Engineer: The target is a bacterial YggU family protein: MYIRVRVAAGAKKESFEQVSEDSFLVSVKDPAEQNFANRRVLELIAAHFGINPKQVRIISGHHSPGKILSVPD

The starting binder is a nanobody, numbered sequentially along its chain rather than by an antibody scheme: QVQLVESGGGLVQAGGSLRLSCAASGYISSIKEMGWYRQAPGKERELVAGILTGSGATYYADSVKGRFTISRDNAKNTVYLQMNSLKPEDTAVYYCAADERFSFRPDYWGQGTQVTVSS

Backbone model:
């Protein structure tokens, strides 16, 4: 299953919101550098779906605010 | 329907600045996100910056953060991209885009405006 995420890295506050069946808005305090922000995004998405973060993969957009992620069906 | 019209592209020296504008018209009340994408020759179109029409939250590609600023004039339904400290790798056609449904797949695109940064 593919989902779409908009990410604000280095934000003052963390936030997580589902805005449609497959679309999410995420803010993380972590900086974009060295995958810190991406790792936190994967953790938040995994928690939402009740799965392990290693089961969430970035399909596209590693350096983009717009990401496509894969989660188990 | 929604029409998007970009302006402000051109040729600029490295280190210079440009400001792009995108005016939206038509059924604009349903738009949830507006943004700027760019496409360099031989590359895929990529999201550069976006802004949510409700909250005003903004987000940026890693490569432009700190140099580009997206903003919106709610009264005119116009989105701007202020581009500072321009680099030759910023050379691309810049497209304005609008999304009605938080799909994060833009429903509407402008025709694009060329930005060329010379070294």

Where do they meet?

Analyst: Mostly on the target's strands, around R4 to A9 and S15 to S27, and on its loop from H62 to P65. The nanobody uses its CDR loops and some framework. All structures and outcomes here are computational predictions, not experimental measurements.

Engineer: Trial 1 makes the binder substitutions L52->Q and R105->Y. What do they do?

Analyst: L52, in CDR2, rests on target L25. R105, in CDR3, forms a salt bridge with target D22 but also lies against the positively charged target R4. The modelled interface deteriorates sharply, leaving no reliable pose. A polar glutamine may suit L25 poorly, though either substitution could be responsible.

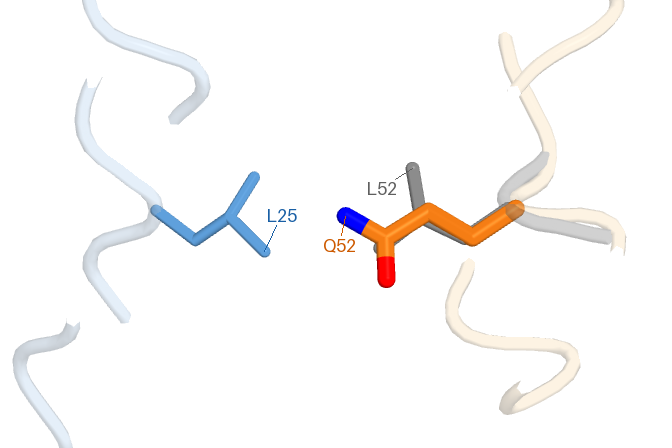
L52->Q overlaid on the baseline pose near target L25, with the old side chain gray, the new one orange and target residues blue. Throughout, dashed lines are the polar contacts of just the one model drawn; the description keeps to bonds found in a majority of the models.

Engineer: What about R101->W in trial 2?

Analyst: This CDR3 arginine only grazes target S20. The substitution is predicted to weaken binding greatly, and no convincing pose emerges. So faint a contact does not explain that; perhaps tryptophan disturbs the loop's shape.

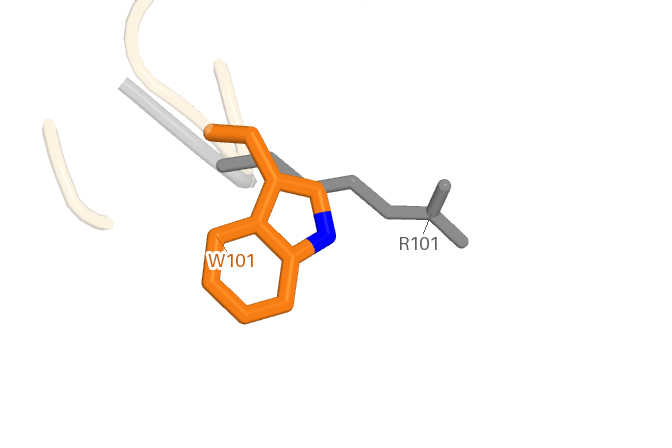
R101->W overlaid on the baseline pose, with no target residue near enough to draw.

Engineer: Trial 3 pairs L52->R with R105->S.

Analyst: The old residues again touch target L25, and R4 and D22, respectively. The modelled interface deteriorates badly, and the binder's placement becomes uncertain. A charge beside the nonpolar L25 may be costly, and serine is probably too short to cover R4.

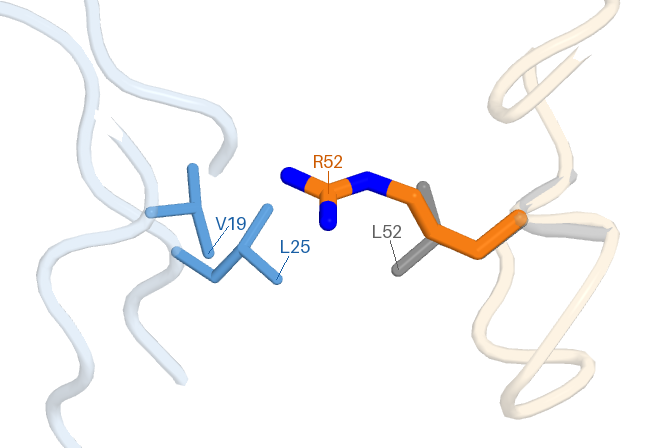
L52->R overlaid on the baseline pose, near target V19 and L25.

Engineer: And F104->L with R105->Q, in trial 4?

Analyst: F104, in CDR3, lies across target R4, V5, R6, S23 and L25, while its neighbour meets R4 and D22. Predicted binding is much weaker, with no trustworthy pose. Leucine may not replace a broad, flat ring, but the glutamine's share is unknown.

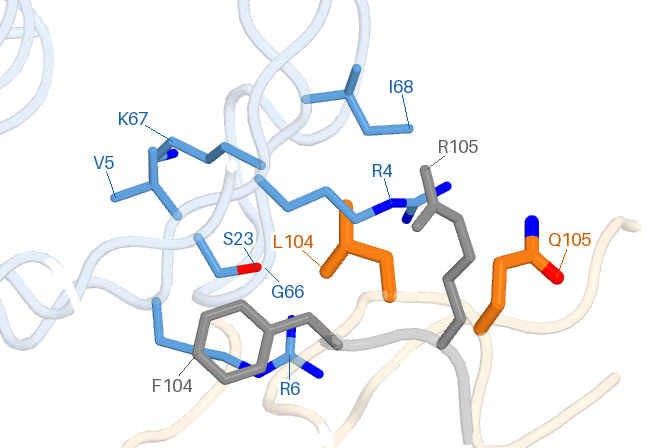
F104->L and R105->Q overlaid on the baseline pose, near target R4, V5, R6 and S23.

Engineer: Trial 5 combines L52->A and A57->I.

Analyst: Both are in CDR2, where L52 touches target L25 and A57 has no lasting contact. The modelled interface improves greatly, and this becomes the baseline. I57 now presses on L25, as does binder Y59, while A52 only brushes it. Binder F104 trades L25 for target F24. Shrinking one side chain may let the other cover L25 from a better angle, though neither is tested alone.

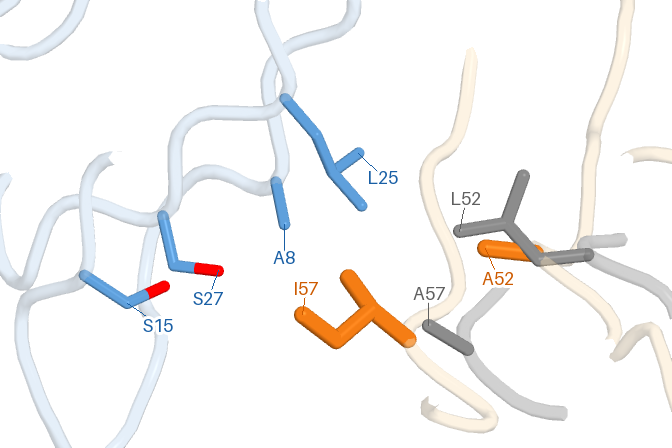
A57->I and L52->A, with target A8, S15, L25 and S27.

Engineer: Trial 6 tries F104->M and R105->W on that baseline.

Analyst: F104 now covers target R4 to R6, S23 and F24, and R105 lies against R4. The pair is predicted to weaken binding severely. M104 touches target I68 instead, and W105 makes no lasting contact. Binder S103 gains a backbone hydrogen bond to target R6, but binder F102 loses its own to S23. CDR3 seems to slip from its seat.

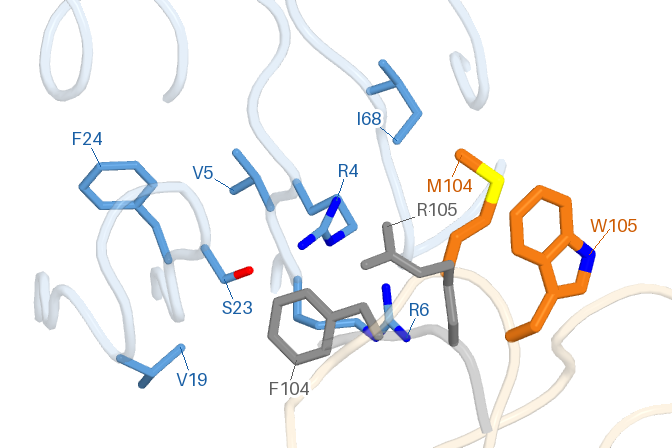
F104->M and R105->W, with target R4, R6, S23, F24 and I68.

Engineer: How does trial 7 go, with A52->L and F104->Y?

Analyst: A52 skims target L25, and F104 sits on the patch from R4 to R6, S23 and F24. The modelled interface deteriorates steeply, without a dependable pose. The restored leucine could crowd binder I57, or tyrosine's hydroxyl could lack room or a partner.

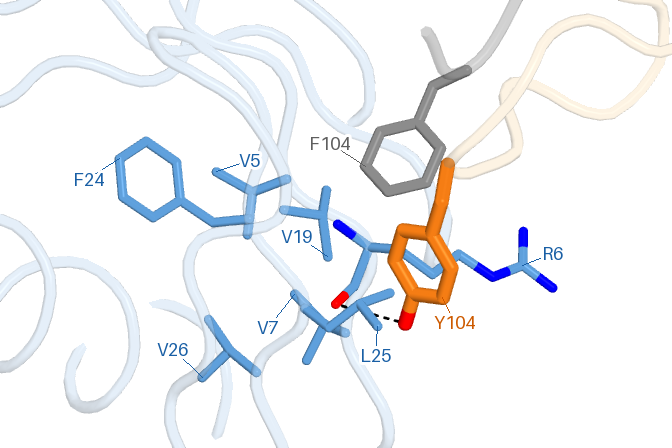
F104->Y among target V5, R6, V19, F24 and L25.

Engineer: Trial 8 brings S55->R and F102->N.

Analyst: S55, in CDR2, hardly reaches target L25. F102 leans on target V19 and makes a backbone hydrogen bond to S23. Together the substitutions are predicted to strengthen binding, and both join the baseline. R55 forms a salt bridge with target E17. N102 keeps the old contacts and adds a backbone hydrogen bond to S20, while binder F104 now reaches V19. Charge pairing and a closer CDR3 fit could each contribute.

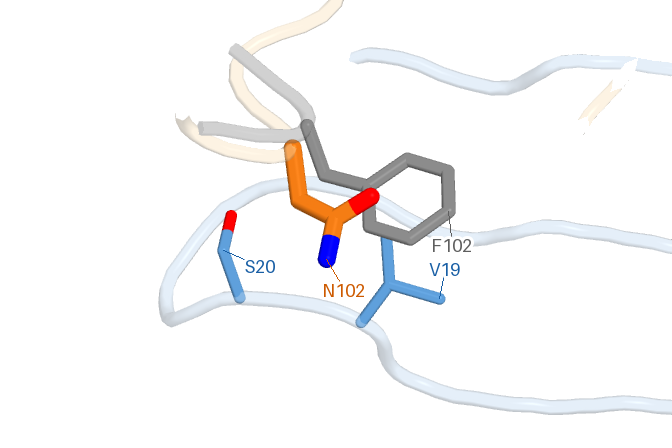
F102->N beside target V19 and S20.

Engineer: What of S103->A and R105->K, in trial 9?

Analyst: S103, in CDR3, lightly touches target R4 and S23, and R105 pairs with D22 beside R4. The modelled interface deteriorates heavily, and no pose is credible. Lysine keeps the charge but offers different hydrogen bonding, and serine's hydroxyl may support the loop. The contacts do not settle it.

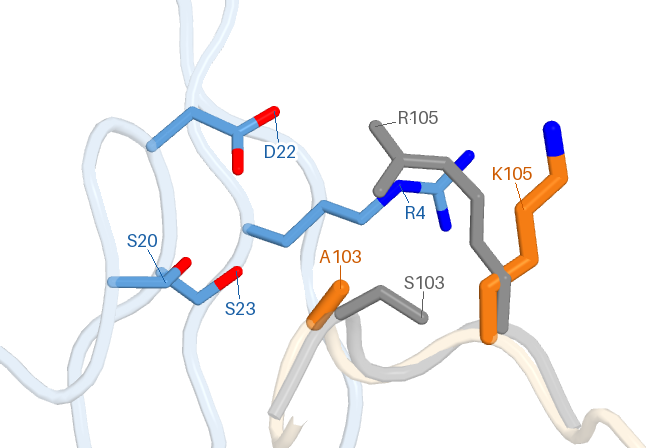
R105->K and S103->A overlaid on the baseline pose, near target R4, D22 and S23.

Engineer: Trial 10 uses S103->L and F104->L.

Analyst: S103 is marginal at target R4 and S23. F104 spans R4 to R6, V19, S23 and F24, with a backbone hydrogen bond to R6. Predicted binding falls a long way, and the nanobody adopts another pose. L103 has no stable contact, and L104 lands on target Y2, I3, D22 and I68. The ring may be what holds CDR3 in place, though L103 could also disrupt it.

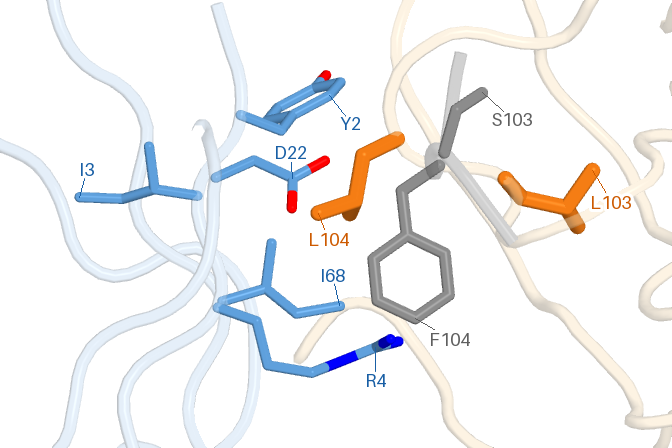
F104->L and S103->L, with the old binder overlaid on the new pose, near target Y2, I3, D22 and I68.

Engineer: Trial 11 is A52->V with R105->K.

Analyst: A52 just brushes target L25, and R105 meets R4 and D22. The modelled interface deteriorates drastically and yields no reliable pose. Branched valine may crowd CDR2, but lysine is shared with trial 9 and could account for both results.

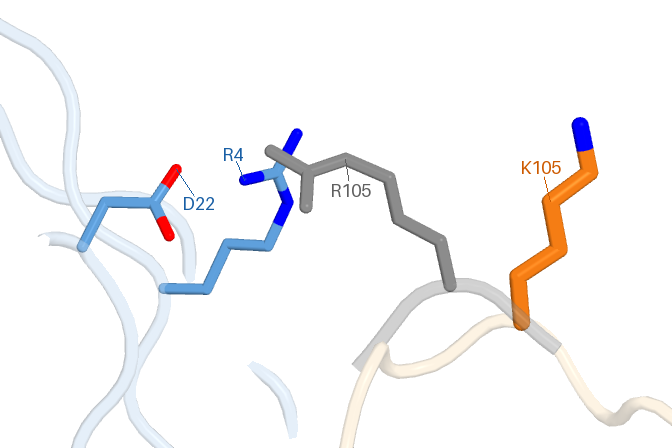
R105->K with target R4 and D22.

Engineer: What happens with Y59->V in trial 12?

Analyst: Y59, in CDR2, lies against target R6, A8, L25 and P65. Valine is predicted to weaken binding greatly, leaving the pose unresolved. This single substitution suggests that a short side chain cannot span the strands and loop as the ring does.

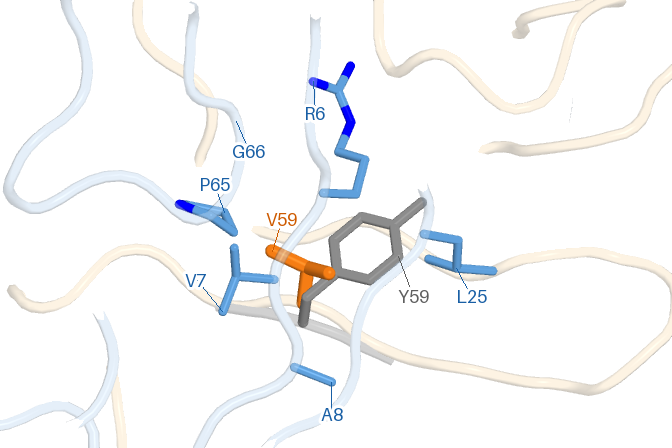
Y59->V overlaid on the baseline pose, near target R6, A8, L25 and P65.

Engineer: And R55->N with Y59->M, in trial 13?

Analyst: R55 pairs with target E17, and Y59 reaches from R6, A8 and L25 to P65. A large deterioration of the modelled interface follows, with no convincing placement. Asparagine cannot form a salt bridge, and flexible methionine lacks a flat face; either could matter.

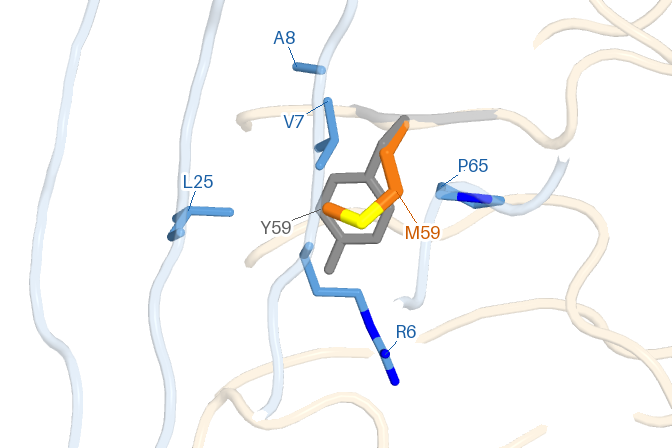
Y59->M overlaid on the baseline pose, near target R6, A8, L25 and P65.

Engineer: Trial 14 couples I57->P with Y59->M.

Analyst: Both old residues touch target L25, and Y59 also covers R6, A8 and P65. Binding is predicted to be far weaker, and the pose is uncertain. Proline may distort the CDR2 backbone, on top of the loss of the ring.

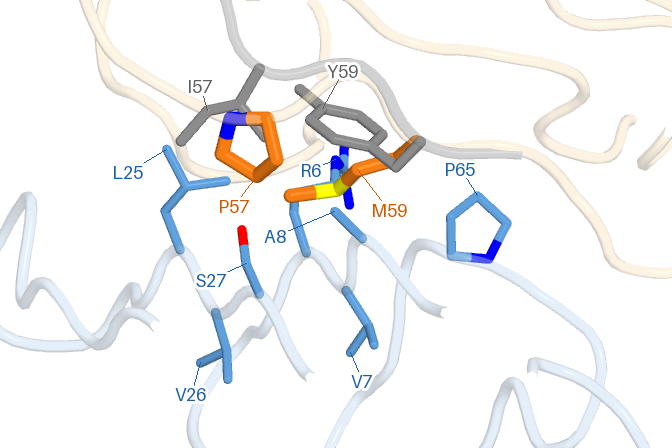
Y59->M and I57->P overlaid on the baseline pose, near target R6, L25, S27 and P65.

Engineer: Trial 15 makes R105->I.

Analyst: R105 has its salt bridge to target D22 and lies against the like-charged R4. The modelled interface improves, so I105 enters the baseline. Isoleucine keeps the contact with R4 and gives up D22. Relief from repulsion plausibly outweighs the lost bridge. Earlier uncharged replacements here all came with another substitution, so they do not show whether charge removal is enough.

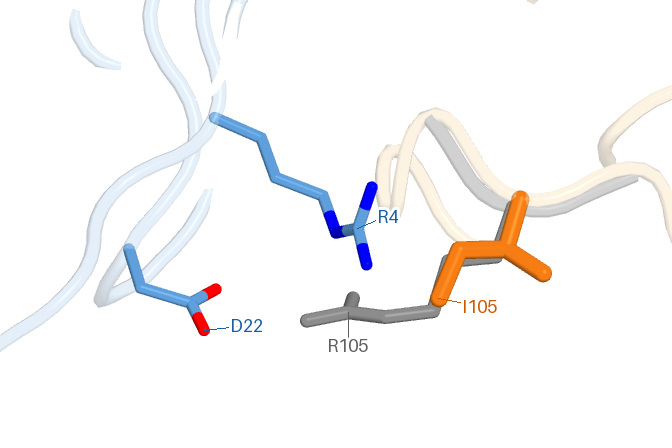
R105->I with target R4 and D22.

Engineer: How about R55->N and N102->F, in trial 16?

Analyst: R55 bridges to target E17, while N102 touches V19 and makes backbone hydrogen bonds to S20 and S23. These substitutions are predicted to weaken binding considerably. N55 only grazes E17 and L25, F102 lacks the S20 bond, and binder F104 loses V19. The contacts gained in trial 8 vanish together, which supports their value without separating them.

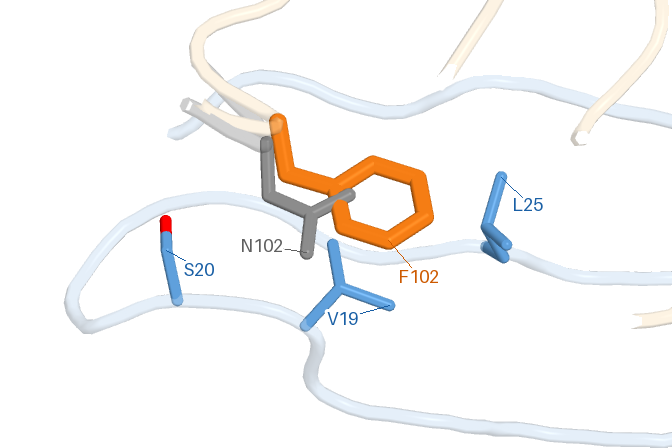
N102->F with target V19, S20 and L25.

Engineer: Trial 17 has R55->K and F104->V.

Analyst: R55 meets target E17, and F104 covers R4 to R6, V19, S23 and F24. The modelled interface deteriorates sharply, with no dependable pose. Lysine could still pair with E17, so I suspect the small valine more, without proof.

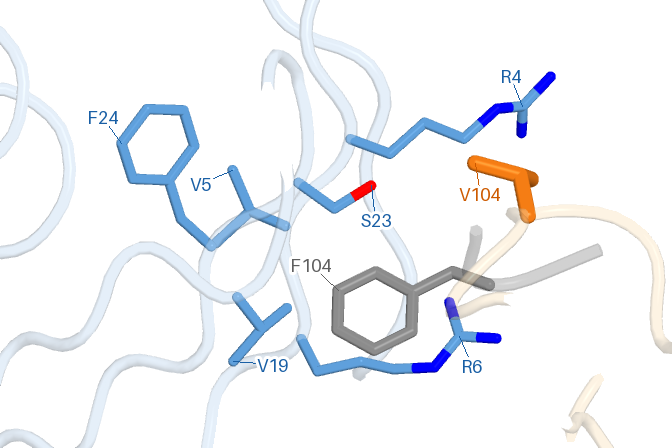
F104->V overlaid on the baseline pose, near target R4, R6, V19 and F24.

Engineer: What does I57->Y do in trial 18?

Analyst: I57 rests on target L25. Tyrosine is predicted to weaken binding by a wide margin, and no credible pose remains. Its long ring, with a polar tip, probably fits poorly where compact isoleucine sits.

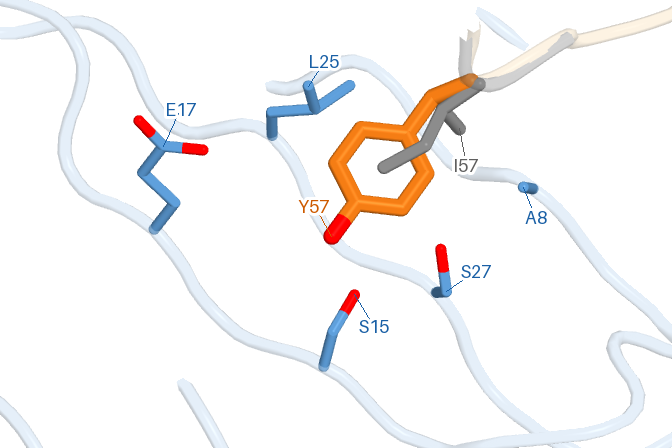
I57->Y overlaid on the baseline pose, near target S15, E17, L25 and S27.

Engineer: Which design comes out best overall?

Analyst: The one from trial 15, carrying L52->A, S55->R, A57->I, F102->N and R105->I. Its interface is confidently modelled, and it is predicted to bind far better than the start: QVQLVESGGGLVQAGGSLRLSCAASGYISSIKEMGWYRQAPGKERELVAGIATGRGITYYADSVKGRFTISRDNAKNTVYLQMNSLKPEDTAVYYCAADERNSFIPDYWGQGTQVTVSS

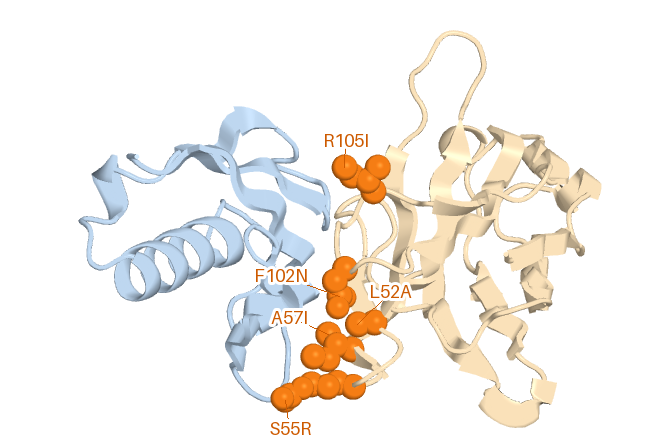
The final complex, with the target pale blue, the binder pale orange and side chains that differ from the start as orange spheres.

Engineer: So what does this target want from a binder?

Analyst: The predictions favor two aromatic anchors on the binder: F104 across target R4 to R6, V19, S23 and F24, and Y59 between target R6, A8, L25 and P65. Around them, they favor isoleucine at 57 with a small residue at 52 for target L25, arginine at 55 for E17, asparagine at 102 beside V19 and S20, and uncharged isoleucine at 105 against R4.

Other binder contacts persist but are never varied: E33 pairs with target R6, L47 touches R6 and P65, D62 hydrogen-bonds to H63, and K65 to the backbone of A9.

The predictions argue against valine at binder 59, tyrosine at 57 and tryptophan at 101, each tried alone. On evidence from paired substitutions only, they also disfavor replacing F104, enlarging A52, changing S103 or removing R55. A positive charge facing target R4 looks best avoided, even when it brings a salt bridge to D22.